# Redesigning a nanobody against a DUF4156 protein

The target is a DUF4156 domain-containing protein from Ignatzschineria, possibly just one domain of it.

Target sequence: MTKRLLFLSALASVVIMGCATQEAEWRVGHASRSEAIVEIYAEGVEGFKKIVTAPDTEADEEANKICQGWGMKGARLIDQRVDKSTKKENAPLVTVDYVKKYQCLE

The site combines target strand residues, including Glu43, Val45 and Thr95, with loops carrying Phe48, Lys49, Pro92 and Leu93. The binder is a 114-residue nanobody that meets this surface through its binding loops (CDRs) and framework.

Starting nanobody: QVQLVESGGGLVQAGGSLRLSCAASGSTISDYAVGWYRQAPGKQRELVAAILASGITFYADSVKGRFTLSRDNAKNTVYLQMNSLKPEDTAVYYCNVQADEPYWGQGTQVTVSS

Folding the sequences together gives this model.
Amino acid sequence: MTKRLLFLSALASVVIMGCATQEAEWRVGHASRSEAIVEIYAEGVEGFKKIVTAPDTEADEEANKICQGWGMKGARLIDQRVDKSTKKENAPLVTVDYVKKYQCLE
Amino acid sequence: QVQLVESGGGLVQAGGSLRLSCAASGSTISDYAVGWYRQAPGKQRELVAAILASGITFYADSVKGRFTLSRDNAKNTVYLQMNSLKPEDTAVYYCNVQADEPYWGQGTQVTVSS
């Protein structure tokens, strides 16, 4: 094995340290042209691994694209919330939705 | 009432594979997040993998790349495909659904010999 190959293996090991996280991508949730509302959300499992969402700017961009596709100028964030699958303490499996609510701009 | 039945455990040599099943009745399993837990002797029960109602899957670092969750809605069943098994995977494996209350199966033993 060459020194370069061994060095690349060591670098790959360092990058793997980030695998202790839950990666959560932004997804389109509720979207209504008549209400001029778009909700973008990311899902995770509470208490399992650290939840790391994609950058907030990606959620903003997705909301903007939807509003512009409806013929509006863009989207403005108006609310953020965390929805849990249960409010019971010590539940063995709790999922969470990080929700961003946007208003389309006329 | 949700009822869960695990199956597919057994004795396997290190490097081998098993597929665990969690068959549900009394509810539609795709409406819930389903977790697979394991408990080795003398250890606390730990979450190994979860599949959310959306179909998104999550894995513990110790099993990522070796274990794969899937769901068959027609059979109302969740599967855990376990590949490249190691002796440290030896445990009783439980499936769990968190509805209004948590529902657990009775567990299935997995034993990986060196």

Numbering is sequential along each chain, not by an antibody scheme. Nothing here has been made or tested; all structures and binding effects are predictions. Each mutant is compared with the working design, the best so far, and every mutation is in the nanobody.

## Alanine 33 to leucine, phenylalanine 58 to glutamine

Ala33 in CDR1 rests against target Leu93, while Phe58 in CDR2 covers target Gln22, Gly44, Val45 and Phe48. This mutant is a weaker predicted binder than the working design. It has no reliable pose, so either mutation, or their combination, could be responsible.

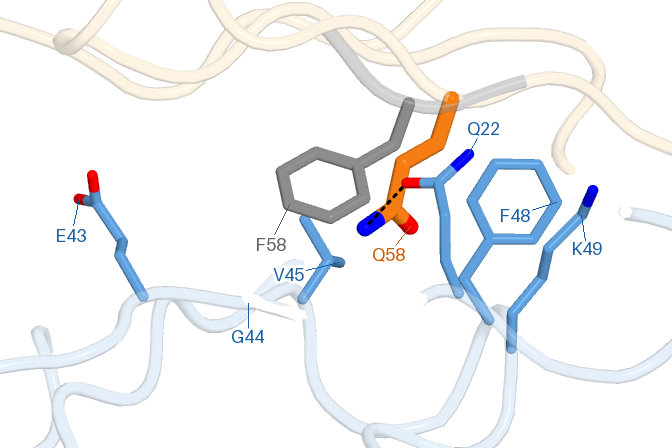
Phenylalanine 58 to glutamine near target Val45 and Phe48, with the old side chain gray, the new one orange and target residues blue. In every panel, a dashed line is a polar contact in that particular model; the text counts only contacts that most of the models share.

## Serine 54 to threonine, phenylalanine 58 to serine

Ser54 in CDR2 hydrogen-bonds to target Glu43, and Phe58 lies against target Val45 and Phe48. These mutations probably lower affinity, according to the model. The placement is uncertain, but serine may be too small to replace the ring's packing.

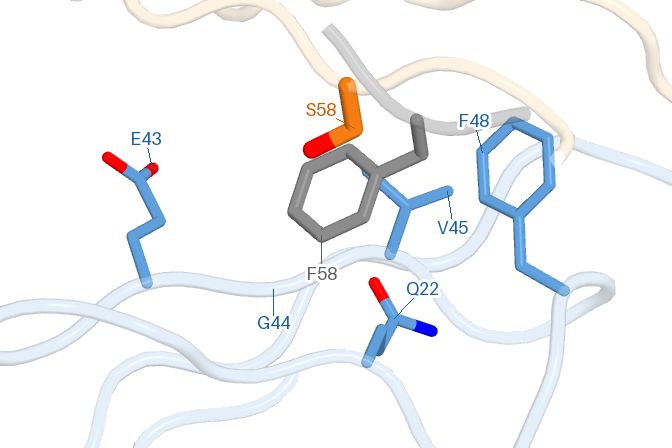
Phenylalanine 58 to serine near target Gly44, Val45 and Phe48.

## Valine 34 to isoleucine, leucine 52 to glutamine, phenylalanine 58 to leucine

Val34 in CDR1 grazes target Leu93, Leu52 in CDR2 contacts target Glu43 and Thr95, and Phe58 meets target Phe48. The mutant shows a large loss in computed affinity. No dependable complex emerges; altering two CDR2 packing residues together may remove too much support.

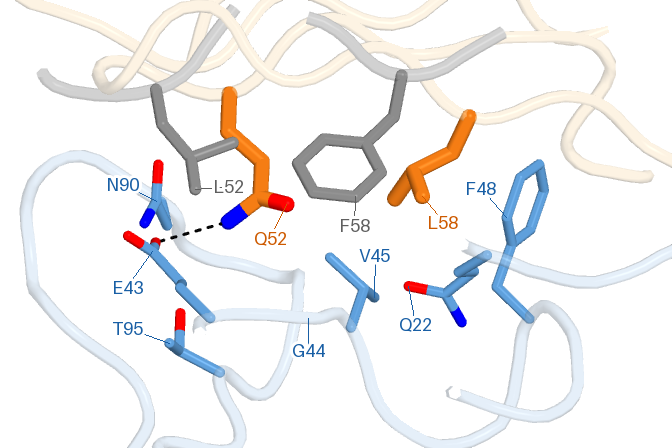
Phenylalanine 58 to leucine and leucine 52 to glutamine near target Glu43, Phe48 and Thr95.

## Glycine 35 to leucine, tyrosine 59 to phenylalanine, glutamate 101 to glutamine

Gly35 in CDR1 and Glu101 in CDR3 brush target Leu93 and Lys88, respectively. The backbone of Tyr59 in CDR2 hydrogen-bonds to target Lys49. The combination is predicted to be unfavorable for binding. Its pose is unresolved, though leucine could crowd the space glycine leaves open.

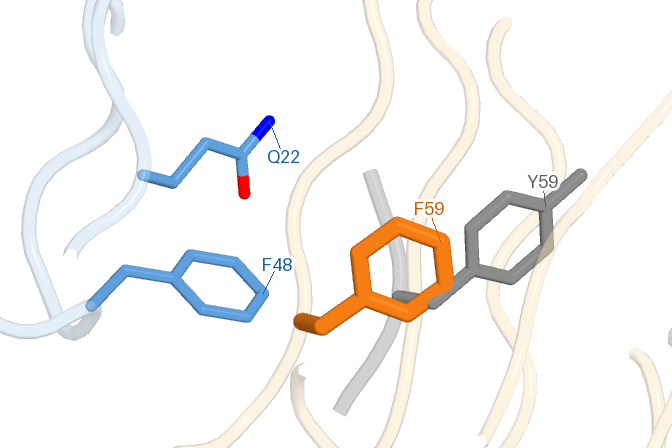
Tyrosine 59 to phenylalanine near target Gln22 and Phe48.

## Glycine 35 to asparagine, phenylalanine 58 to tryptophan, aspartate 100 to glutamate

Gly35 borders target Leu93, Phe58 covers target Val45 and Phe48, and the backbone of Asp100 in CDR3 hydrogen-bonds to target Lys88. Under these mutations, predicted affinity moves downward. All three add bulk, but without a trustworthy pose, crowding is only a guess.

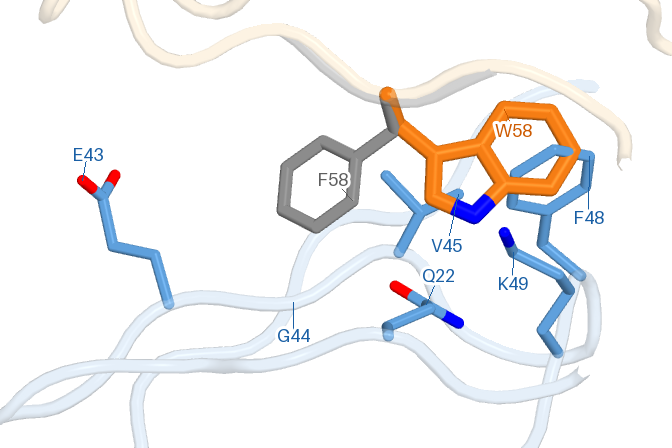
Phenylalanine 58 to tryptophan, overlaid on the working design's pose near target Val45 and Phe48.

## Alanine 33 to leucine, leucine 52 to arginine, isoleucine 56 to valine

Ala33 touches target Leu93, Leu52 meets target Glu43 and Thr95, and Ile56 in CDR2 leans on target Arg27 and Glu43. This mutant is a stronger predicted binder and becomes the working design.

Arg52 forms salt bridges with target Glu43 and Asp97, hydrogen-bonds to the backbone of target Gly44 and Val96, and lies along target Val45 and Thr95. Arginine suits such a surface, pairing a long stem with a positive tip rich in hydrogen-bond donors. Leu33 reaches target Val45, Leu93 and Thr95, while Val56 keeps only faint contact. These additions likely outweigh lost hydrogen bonds to target Pro92 and Lys49, though no mutation is tested alone.

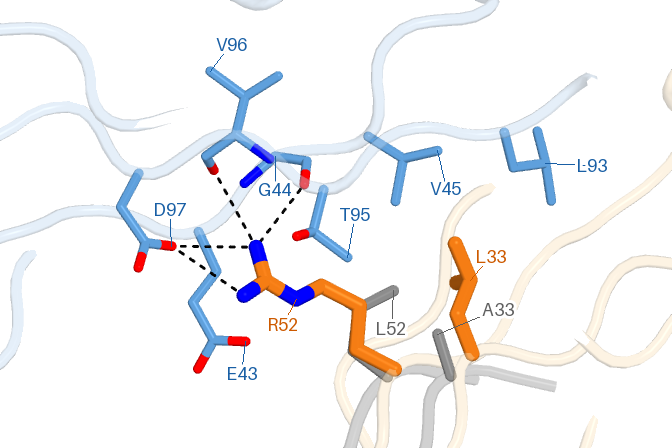
Leucine 52 to arginine and alanine 33 to leucine among target Glu43, Val45, Leu93 and Asp97.

## Leucine 33 to glycine, aspartate 100 to serine

Leu33 nestles against target Val45, Leu93 and Thr95, and the Asp100 backbone bonds to target Lys88. The model suggests that these mutations sharply lower affinity. It cannot place the mutant with confidence; glycine plausibly leaves the nonpolar patch uncovered.

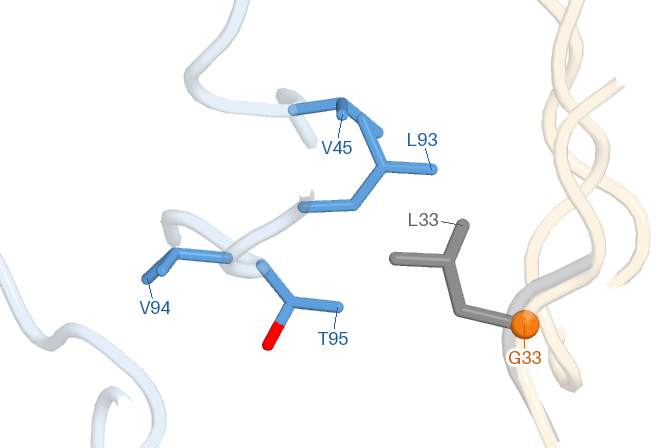
Leucine 33 to glycine, overlaid on the working design's pose near target Val45 and Leu93.

## Arginine 52 to proline, proline 102 to histidine

Arg52 bridges target Glu43 and Asp97, while Pro102 in CDR3 contacts target Asn90 and Ala91. The result is a loss in computed affinity. His102 meets target Ala91 and Pro92, and Pro52 touches only target Thr95. Losing arginine's salt bridges and hydrogen bonds is the likely cost.

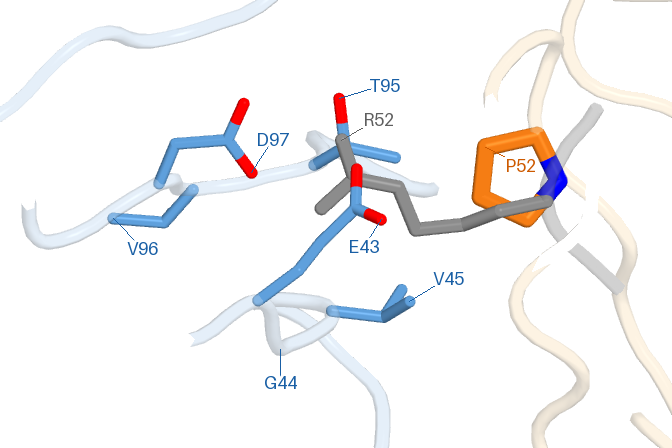
Arginine 52 to proline near target Glu43, Thr95 and Asp97.

## Leucine 33 to glutamine, glycine 35 to serine, tyrosine 59 to valine

Leu33 covers target Val45 and Leu93, Gly35 skims the latter, and the Tyr59 backbone now bonds to target Gln22. This set is predicted to be strongly unfavorable for binding. No clear pose results, but a polar amide at 33 may suit its greasy neighbors poorly.

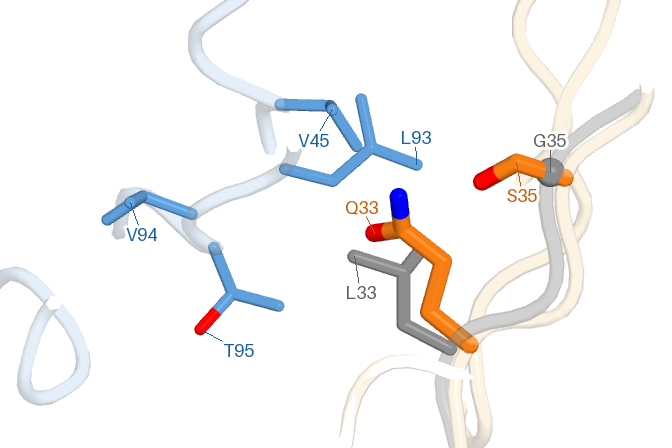
Leucine 33 to glutamine and glycine 35 to serine, overlaid on the working design's pose near target Val45 and Leu93.

## Glutamine 98 to glutamate, glutamate 101 to threonine

In CDR3, Gln98 rests on target Ala91 and Leu93, and Glu101 grazes target Lys88. Predicted affinity hardly moves, and the working design stays. Glu98 keeps its packing and hydrogen-bonds to the backbone of target Leu93, while Thr101 makes no lasting contact. The similar shapes of glutamine and glutamate may explain the tolerance.

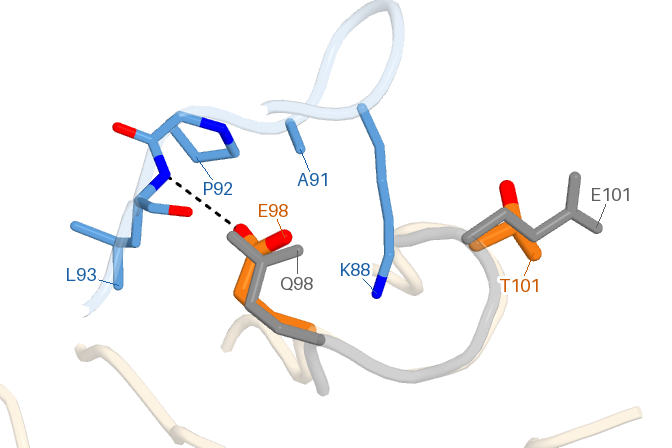
Glutamine 98 to glutamate and glutamate 101 to threonine near target Lys88, Ala91 and Leu93.

## Leucine 33 to glycine, arginine 52 to lysine, serine 54 to aspartate

Leu33 contacts target Val45 and Leu93, while Arg52 and Ser54 both engage target Glu43. This mutant is a much weaker predicted binder. Its position is uncertain, but it gives up leucine's packing, and Asp54 could repel target Glu43.

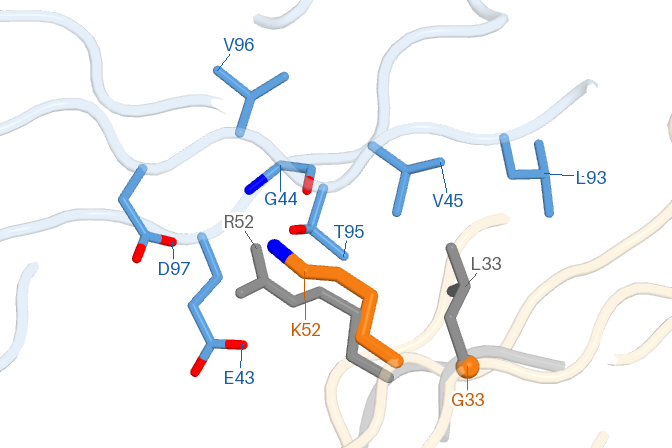
Arginine 52 to lysine and leucine 33 to glycine, overlaid on the working design's pose near target Glu43, Leu93 and Asp97.

## Leucine 33 to isoleucine, arginine 52 to leucine, valine 56 to arginine

Leu33 lies on target Leu93, Arg52 pairs with target Glu43 and Asp97, and Val56 brushes target Arg27 and Glu43. In the model, these mutations probably lower affinity greatly. No convincing pose remains. Leucine cannot form salt bridges, and arginine at 56 may be repelled by target Arg27.

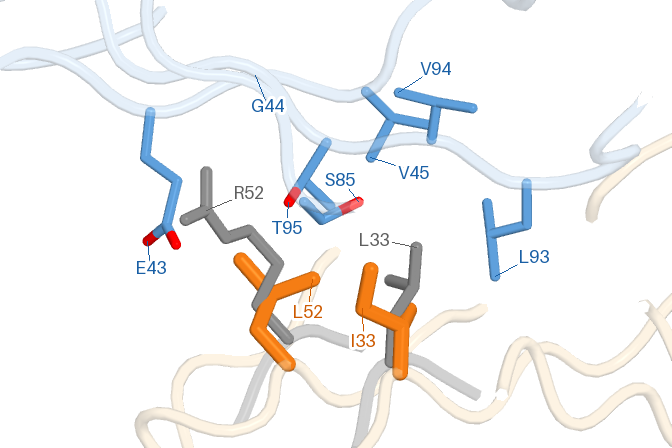
Arginine 52 to leucine and leucine 33 to isoleucine near target Glu43, Val45 and Leu93.

## Arginine 52 to leucine, threonine 57 to serine, phenylalanine 58 to methionine

Within CDR2, Arg52 binds the target's acidic pair, Thr57 skims target Gln22, and Phe58 spans target Val45 and Phe48. The mutant suffers a large loss in computed affinity. The complex is poorly defined, with arginine's missing polar network a likely contributor.

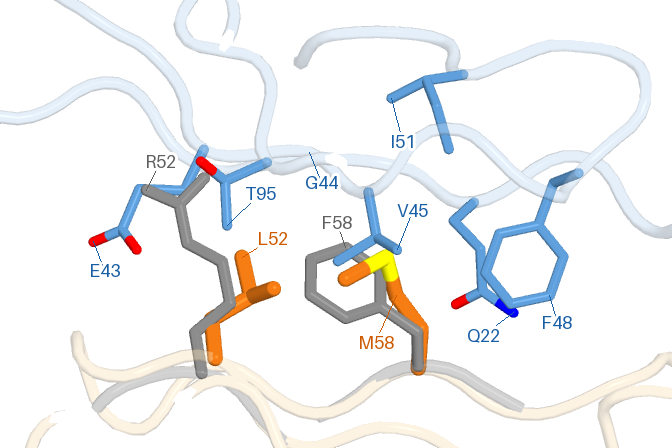
Arginine 52 to leucine and phenylalanine 58 to methionine, overlaid on the working design's pose near target Glu43, Val45 and Phe48.

## Asparagine 96 to leucine, glutamine 98 to methionine

Asn96 in CDR3 only grazes target Pro92 and Leu93, while Gln98 contacts target Ala91 and Leu93. The pair is predicted to be favorable for binding and is carried forward.

Both new side chains settle against target Pro92 and Leu93, which probably suit them better than they suit amides. Framework Tyr37 regains its hydrogen bond to the backbone of target Pro92, and binder Ala50 meets target Val45, although Asp100 loses its bond to target Lys88.

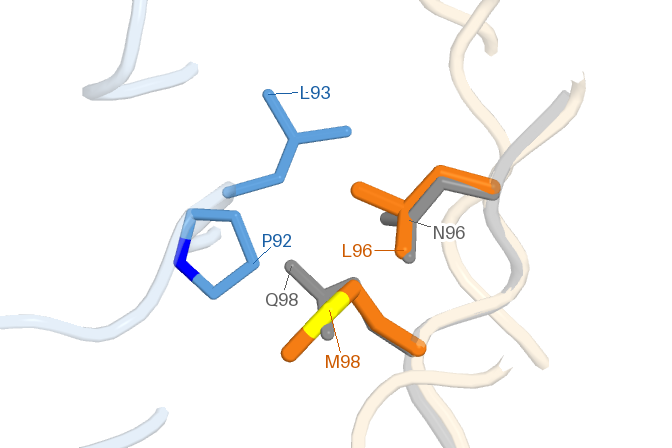
Glutamine 98 to methionine and asparagine 96 to leucine near target Pro92 and Leu93, with the old binder overlaid on the new pose.

## Tyrosine 32 to asparagine, phenylalanine 58 to glutamine, leucine 96 to threonine

Tyr32 in CDR1 has no stable target contact, Phe58 covers target Glu43, Gly44, Val45 and Phe48, and Leu96 touches target Pro92 and Leu93. Predicted affinity moves upward, and this mutant becomes the working design.

The pose shifts. Gln58 hydrogen-bonds to the backbone of target Val45 and Lys49, bonds a phenyl ring cannot make, and rests against target Phe48 and Ile51. Thr96 retains target Leu93, while Asn32 stays out of contact. Gln58 also appeared in the first, weaker mutant, so any benefit probably depends on the surrounding residues and pose.

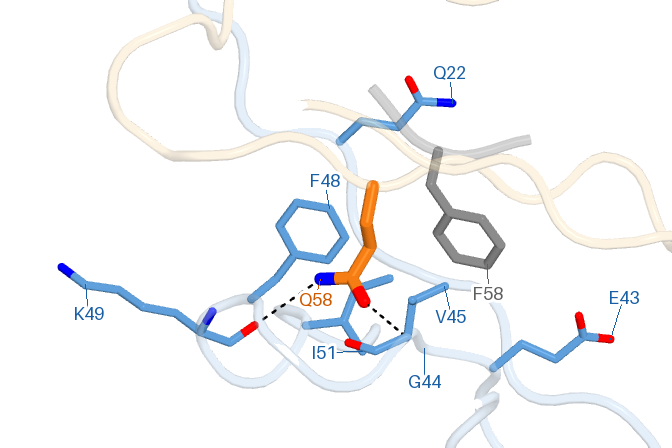
Phenylalanine 58 to glutamine among target Val45, Phe48, Lys49 and Ile51.

## Alanine 50 to serine, arginine 52 to lysine, serine 54 to glycine

Ala50 in CDR2 sits against target Val45 and Phe48, Arg52 bridges target Glu43 and Asp97, and Ser54 bonds to target Glu43. This mutant is a far weaker predicted binder. No secure pose is found. Lysine keeps the charge but may not match arginine's spread of hydrogen bonds, and glycine removes serine's hydroxyl.

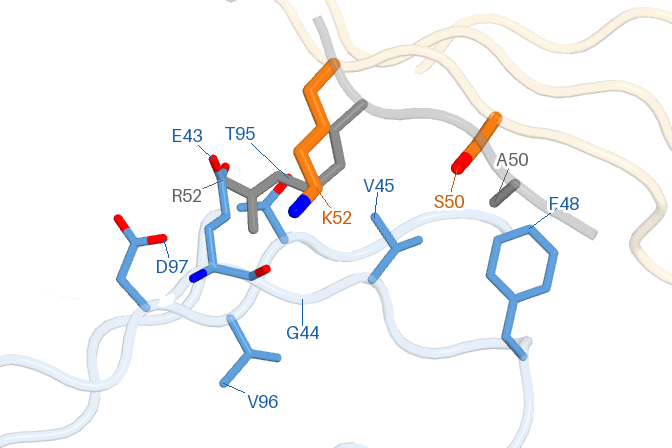
Arginine 52 to lysine and alanine 50 to serine near target Glu43, Phe48 and Asp97.

## Glycine 35 to aspartate, arginine 52 to leucine, serine 54 to glutamate

Gly35 borders target Leu93, and Arg52 and Ser54 converge on target Glu43. The model indicates that these mutations probably lower affinity steeply. The pose is unreliable, but removing a positive charge and adding negative ones likely conflicts with this acidic patch.

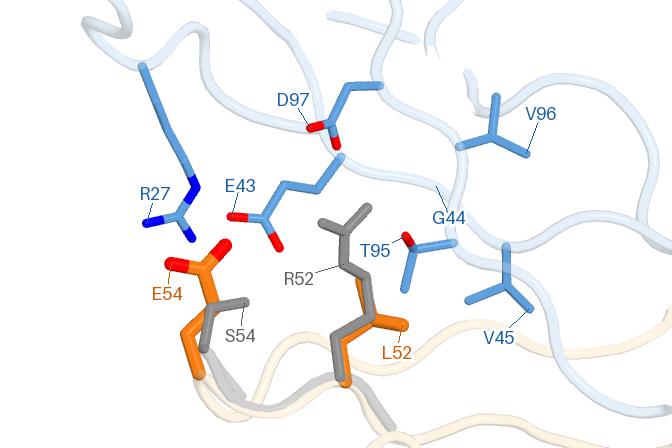
Arginine 52 to leucine and serine 54 to glutamate, overlaid on the working design's pose near target Glu43 and Asp97.

## What the target asks of a binder

The best design carries Asn32, Leu33, Arg52, Val56, Gln58, Thr96 and Met98. It is predicted to bind far better than the starting nanobody, with a confidently modelled interface.

Final nanobody: QVQLVESGGGLVQAGGSLRLSCAASGSTISDNLVGWYRQAPGKQRELVAAIRASGVTQYADSVKGRFTLSRDNAKNTVYLQMNSLKPEDTAVYYCTVMADEPYWGQGTQVTVSS

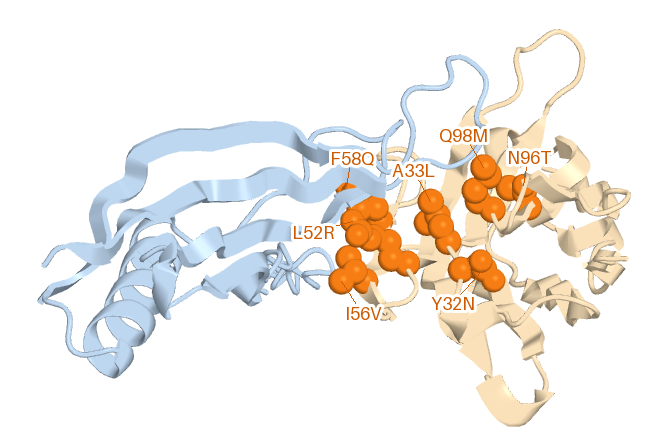
The final complex, with the target pale blue, the binder pale orange and side chains that differ from the start as orange spheres.

The predictions favor arginine at binder position 52, reaching target Glu43, Asp97 and the nearby backbone, with Ser54 also bonding to target Glu43. They favor nonpolar cover of target Val45 and Leu93 by Leu33, joined at target Leu93 by Thr96 and Met98. Glutamine suits position 58 in the final pose, where it can reach the target backbone. The framework contributes too: Tyr37 and Trp104 meet target Pro92, Leu47 and Ala60 meet target Phe48, and Asp61 pairs with target Lys49.

The predictions disfavor replacing Arg52, even with lysine, putting glycine or glutamine at 33, placing an acid at 54, and enlarging Gly35. Each was tried only alongside other mutations, so these cautions remain inferences.